# Side-chain swaps in a minibinder against a bacterial CUB domain-containing protein

The target, a bacterial CUB domain-containing protein: MNPGDVFRWKDFPYPKFGKEIKPRWFIYLGHTNVFQDPVIVHICTTTTNEGDFQKRGKRESHRYFLFELGKHPFDEQCLLDFDEDPYPFPQKDLECKPDIELKGSLDVGTLRIIYEGIYQSKHYSRTIKNDIYFSLKDIRGIGSLKKP

The starting design, a helical minibinder of 93 residues: SREDYLMYQIYYMLFKGDDEDEEEFDERLESEGFSEETRELIKELRKLIRELRRAQDELDDSGGRDEEIRRKIRELREMIRETYEELYRRLSQ

All structures and binding outcomes described here came from computation, and none was measured.

At the start, the binder's first helix lay across the target's strands. Binder Y8 met target Y87, P88 and F89, while binder F15 sat among target T32, F35, I40, H42, P88, T127 and I128. The binder's third and fourth helices faced the target loop running from T32 to P38. Salt bridges reached target D85, D131 and K147.

Each candidate was made from the baseline, the best design up to that point, and compared with it. All swaps were in the binder.

## Y5I and D18Q

Relative to the baseline, the candidate with Y5I and D18Q was predicted to bind worse. In the first helix, Y5 had rested against target Y14, whereas the smaller isoleucine found no steady partner. In the following loop, D18 had formed a hydrogen bond with target T127, which glutamine merely touched. Either loss could have mattered, and the starting design remained the baseline.

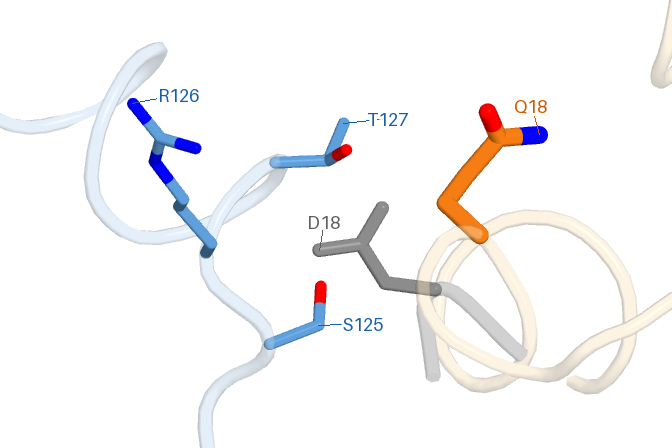
D18Q beside target S125, R126 and T127, with the old side chain gray, the new one orange and the target's residues blue. In every panel, a dashed line is a polar contact in that particular model; the description keeps to bonds found in a majority of the models.

## Y12K and Q56F

Together, Y12K and Q56F strengthened the modelled association with the target. Lysine at position 12, in the first helix, kept the tyrosine's contact with target P88 but gave up its packing and hydrogen bond with target D85. In the third helix, Q56 had been hydrogen-bonded to target N33, and phenylalanine instead leaned on target V34. Covering that nonpolar side chain may have repaid the lost polar contacts, although neither swap was tested alone. Both entered the baseline.

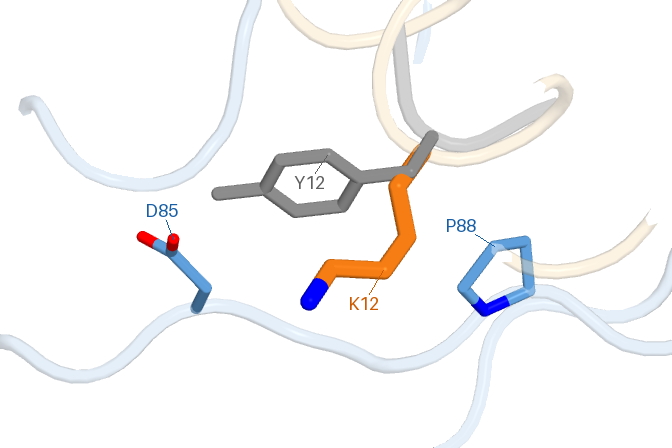
Y12K with target D85 and P88.

## Y5F and Y8E

In silico, Y5F with Y8E sharply lowered the expected affinity. No reliable bound arrangement emerged, so the new contacts could not be read. Both tyrosines had touched target Y14, and binder Y8 had also covered target Y87, P88 and F89. Removing a hydroxyl at position 5 was chemically mild, so a charged glutamate facing those rings seemed the likelier problem. The pair was discarded.

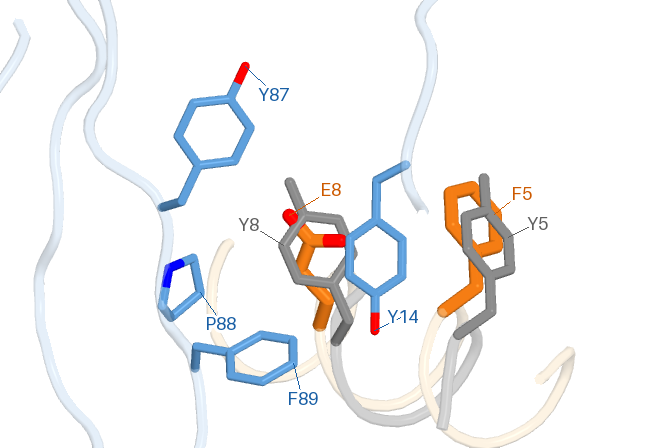
Y8E and Y5F with target Y14, Y87, P88 and F89.

## Y8W and F15G

The candidate carrying Y8W and F15G was predicted to bind far worse than the baseline, and its placement on the target was uncertain. Tryptophan enlarged the ring at position 8. Glycine removed the ring that had fitted among target T32, I40, H42, P88, T127 and I128, and it also tends to destabilize helices. An emptied pocket was a plausible explanation, and the baseline stood.

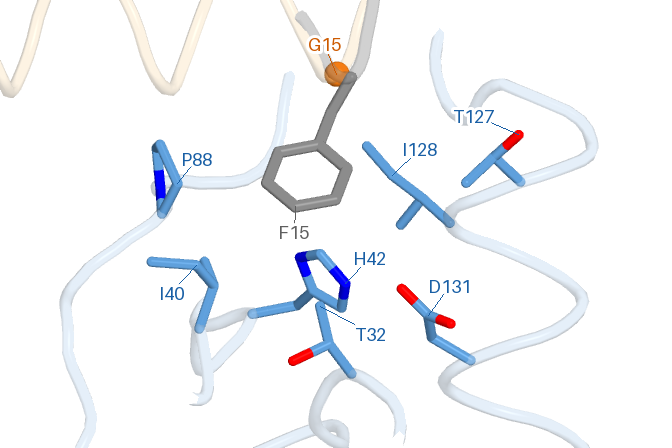
F15G with target T32, I40, H42, P88, T127, I128 and D131.

## Y8W and F15Y

Combining Y8W with F15Y weakened the computed association. Tryptophan still lay against target Y14, Y87 and F89, and exchanged packing on target P88 for a hydrogen bond to its backbone. Y15 kept most of the phenylalanine's neighbors, lost target P88 and formed a hydrogen bond with target Q36. Meanwhile, the binder's third helix lost contacts with target V34 and F35.

The added hydrogen bonds apparently did not make up for the altered packing, and neither swap was kept. Because W8 allowed a defined complex here, glycine was probably the main difficulty in the previous candidate.

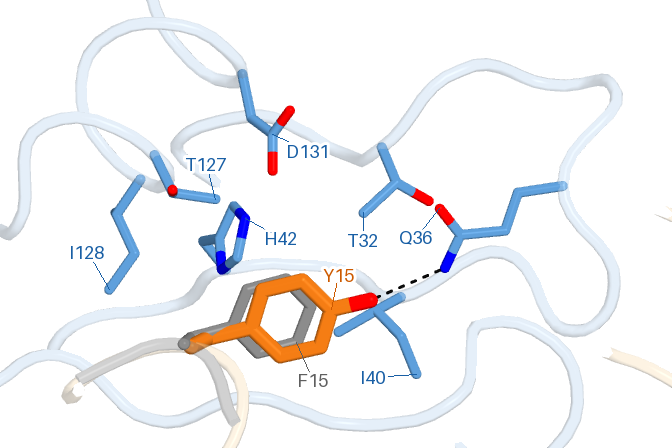
F15Y with target T32, Q36, I40, H42, T127, I128 and D131.

## Y11H and F15M

Y11H with F15M was expected to reduce affinity greatly. In the first helix, histidine at position 11 retained target I40, P88 and P90 but no longer reached target P38. M15 still touched target I40, H42 and I128, yet lost target T32, P88 and T127. A flexible chain probably filled this broad pocket less well than a flat ring, though the histidine may have shared responsibility. The baseline was unchanged.

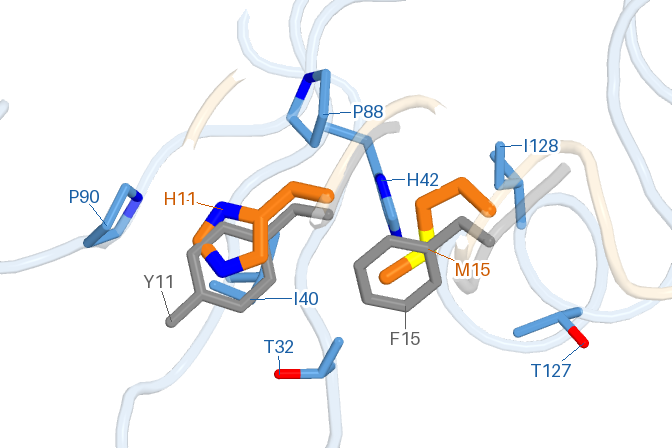
F15M and Y11H with target T32, I40, H42, P88, P90, T127 and I128.

## F56Y

With F56Y alone, the binder was predicted to bind about as well as the baseline. Either ring rested on target V34, and the added hydroxyl found no evident partner. The position seemed indifferent to this small polar addition, and F56 stayed.

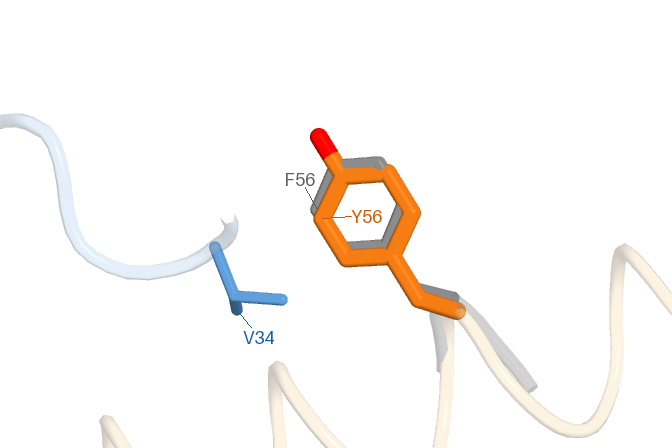
F56Y beside target V34.

## Y8F

Y8F left the modelled association essentially unaltered. Phenylalanine reproduced the tyrosine's contacts with target Y14, Y87, P88 and F89, suggesting that the ring did the work and the hydroxyl was dispensable. Binder D18 gained a hydrogen bond to the backbone of target T127, without apparent benefit. The baseline kept its tyrosine.

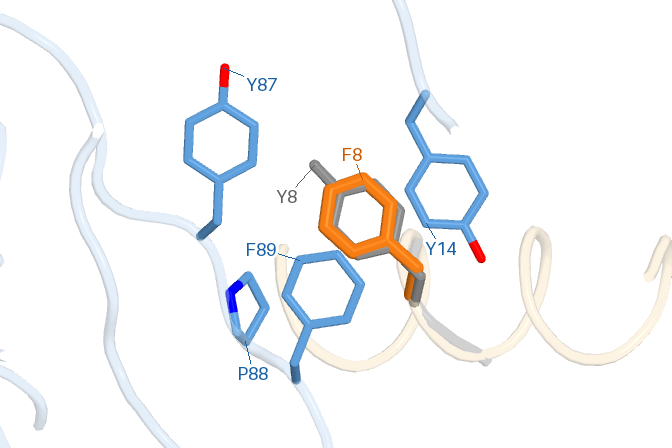
Y8F with target Y14, Y87, P88 and F89.

## D4E and Y8R

In silico, D4E and Y8R lowered the predicted affinity. D4, early in the first helix, had only grazed target Y14, while the longer glutamate brought its negative charge near target D93. R8 reached target Y14 and F89 but lost target Y87 and P88, and binder Y11 lost contacts too. Both charge repulsion and poorer coverage of the rings could have contributed. The swaps were dropped.

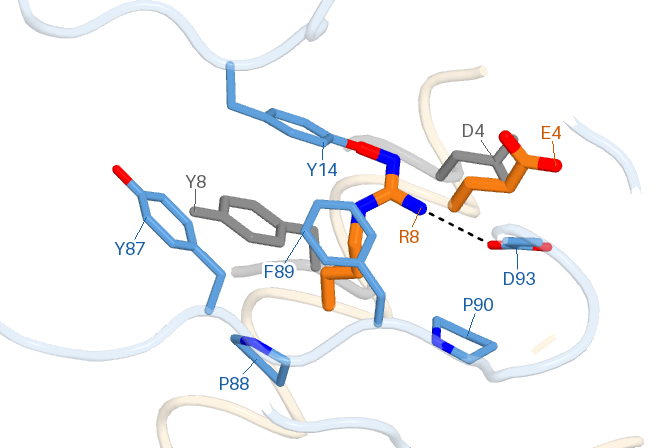
Y8R and D4E with target Y14, Y87, P88, F89, P90 and D93.

## Y8R and F15L

The candidate with Y8R and F15L was predicted to bind much worse, and no dependable complex was obtained. Both aromatic side chains had been replaced at once. Since R8 had permitted a defined complex alongside F15, leucine probably added to the damage, being nonpolar but smaller and branched. The baseline was retained.

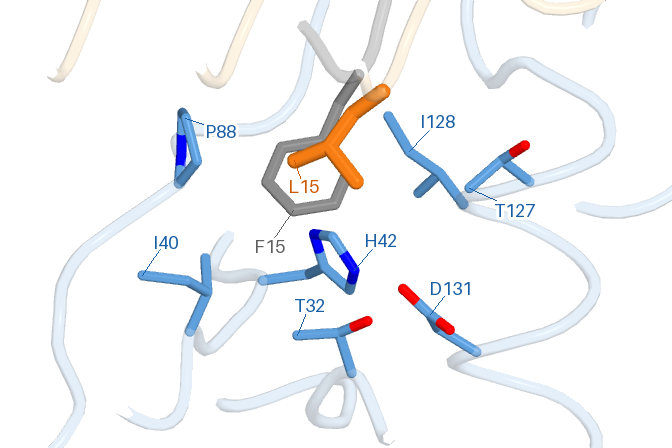
F15L with target T32, I40, H42, P88, T127, I128 and D131.

## I49N and R53L

I49N and R53L, both in the third helix, greatly weakened the computed association. I49 had packed against target F35, and asparagine touched target V34 instead. R53 had only brushed target V34 and T127 in this baseline, while leucine met target N130. Binder F56 also lost its hold on target V34.

The nonpolar packing along the loop may have suffered, and leucine could not offer the salt bridge to target D131 seen in the starting design. Those changes only partly explained so large a drop, and the pair was set aside.

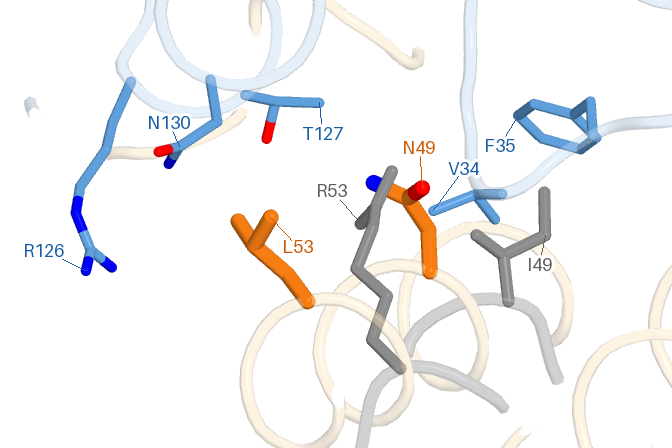
R53L and I49N with target V34, F35, R126, T127 and N130.

## Y8F and L52N

Y8F together with L52N raised the expected affinity. F8 again preserved the tyrosine's contacts. In the third helix, L52 had rested on target V34, whereas asparagine made only glancing contact with target N33, F35 and Q36. Since Y8F alone had been neutral on the same baseline, the gain pointed to L52N, alone or in combination.

The contacts did not readily explain it. Binder D18 gained hydrogen bonds to target S125, R126 and T127, but similar bonds had appeared in poorer candidates. Both swaps were carried forward.

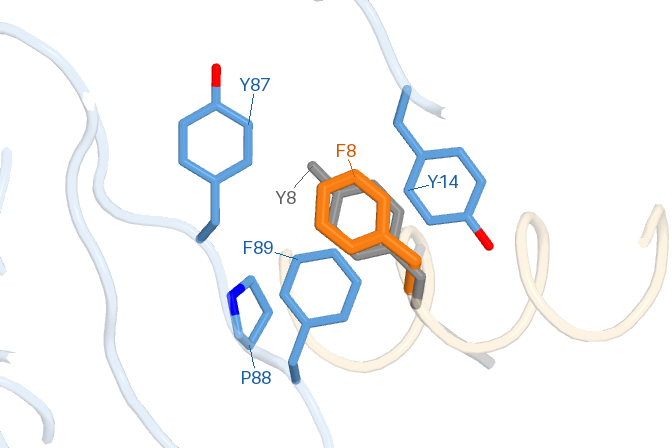
Y8F among target Y14, Y87, P88 and F89.

## N52Y and R81K

Relative to the new baseline, N52Y with R81K was predicted to bind far worse. Y52 touched target V34 and formed a hydrogen bond with the backbone of target N33. In the fourth helix, R81 had lain against target D37, but lysine held no lasting contact despite its equal charge. Binder F56 and I73 both lost target F35. The bulky tyrosine may have displaced the loop, or arginine's broad charged end may have been missed. Neither swap was adopted.

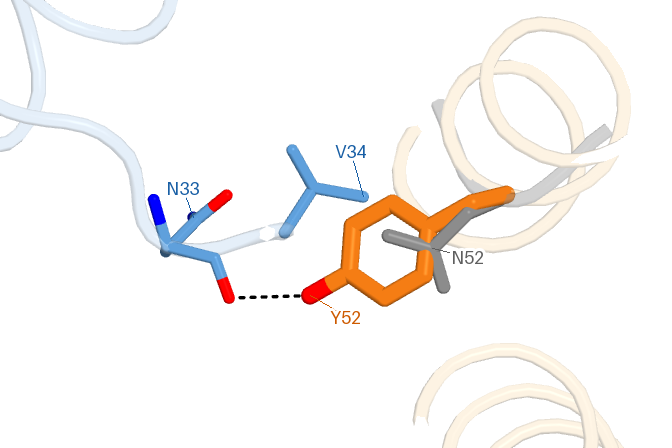
N52Y with target N33 and V34, the old binder laid onto the new pose.

## D4L and Y5E

D4L and Y5E markedly weakened the modelled association. Leucine, replacing an aspartate that scarcely met the target, gained contact with target F89. E5 still touched target Y14 but lacked the tyrosine's ring and the backbone hydrogen bond at that position. Binder D18 also lost its bond to target S125. Losing the ring was a plausible cause, although position 5 was never changed alone. The baseline held.

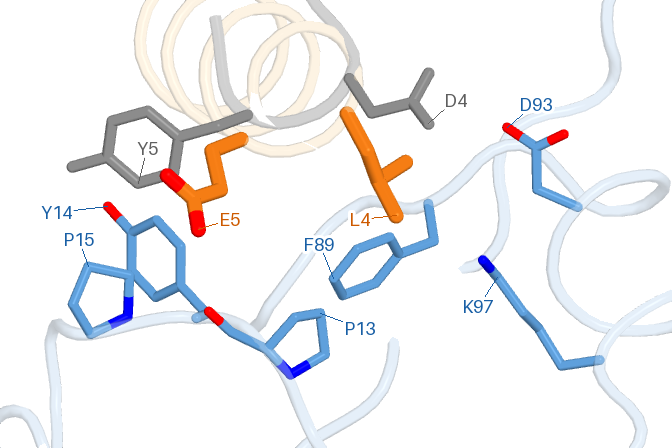
D4L and Y5E with target P13, Y14, P15, F89, D93 and K97.

## I73G

In silico, I73G raised the predicted affinity. I73, in the fourth helix, had packed against target F35, which glycine hardly touched. Binder N52 and L59 now met that ring, and binder R81 formed a salt bridge with target D37. Removing the side chain probably let the loop settle differently between the helices, outweighing glycine's usual cost to a helix. This candidate became the baseline.

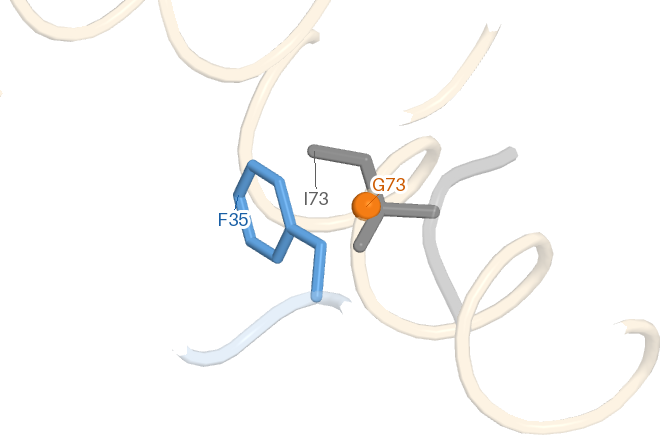
I73G beside target F35.

## The resulting design

The best design overall carried Y8F, Y12K, L52N, Q56F and I73G: SREDYLMFQIYKMLFKGDDEDEEEFDERLESEGFSEETRELIKELRKLIRENRRAFDELDDSGGRDEEIRRKGRELREMIRETYEELYRRLSQ

It was predicted to bind far better than the starting design, with a confidently modelled interface.

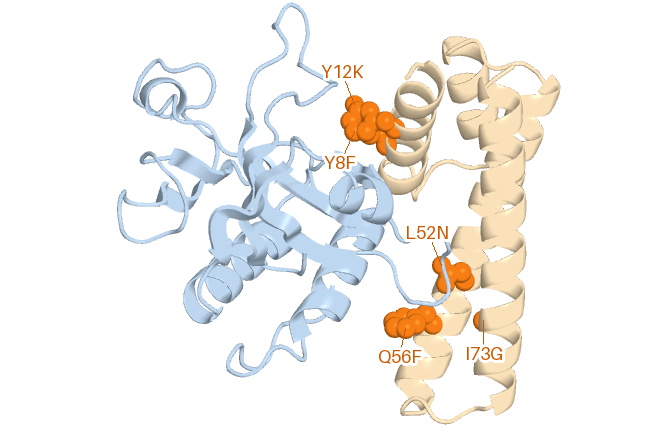
The whole final complex, with the target pale blue, the binder pale orange and the side chains that differ from the start as orange spheres.

## What the target wants from a binder

The predictions favored aromatic rings along the binder's first helix: phenylalanine at 15 in the pocket around target I40, H42 and I128, and phenylalanine or tyrosine at 8 against target Y87, P88 and F89. Binder Y5 and Y11 flanked position 8. Every candidate that replaced Y5, Y11 or F15, or put a charge at 8, fared worse, although each carried a second swap.

At the loop around target F35, the predictions favored room and nonpolar surroundings: glycine at binder position 73, asparagine at 52 and an aromatic ring at 56, with L59 nearby. Around these contacts, the final model paired binder D18 with target T127, and placed salt bridges from binder K16, R53 and D60 to target D85, D131 and K147, respectively, and from binder R77 and R81 to target D37.

The predictions argued for caution with bulk at binder positions 52 and 73, with extending a negative charge toward target D93, and with trading the packing of the first helix's rings for extra hydrogen bonds.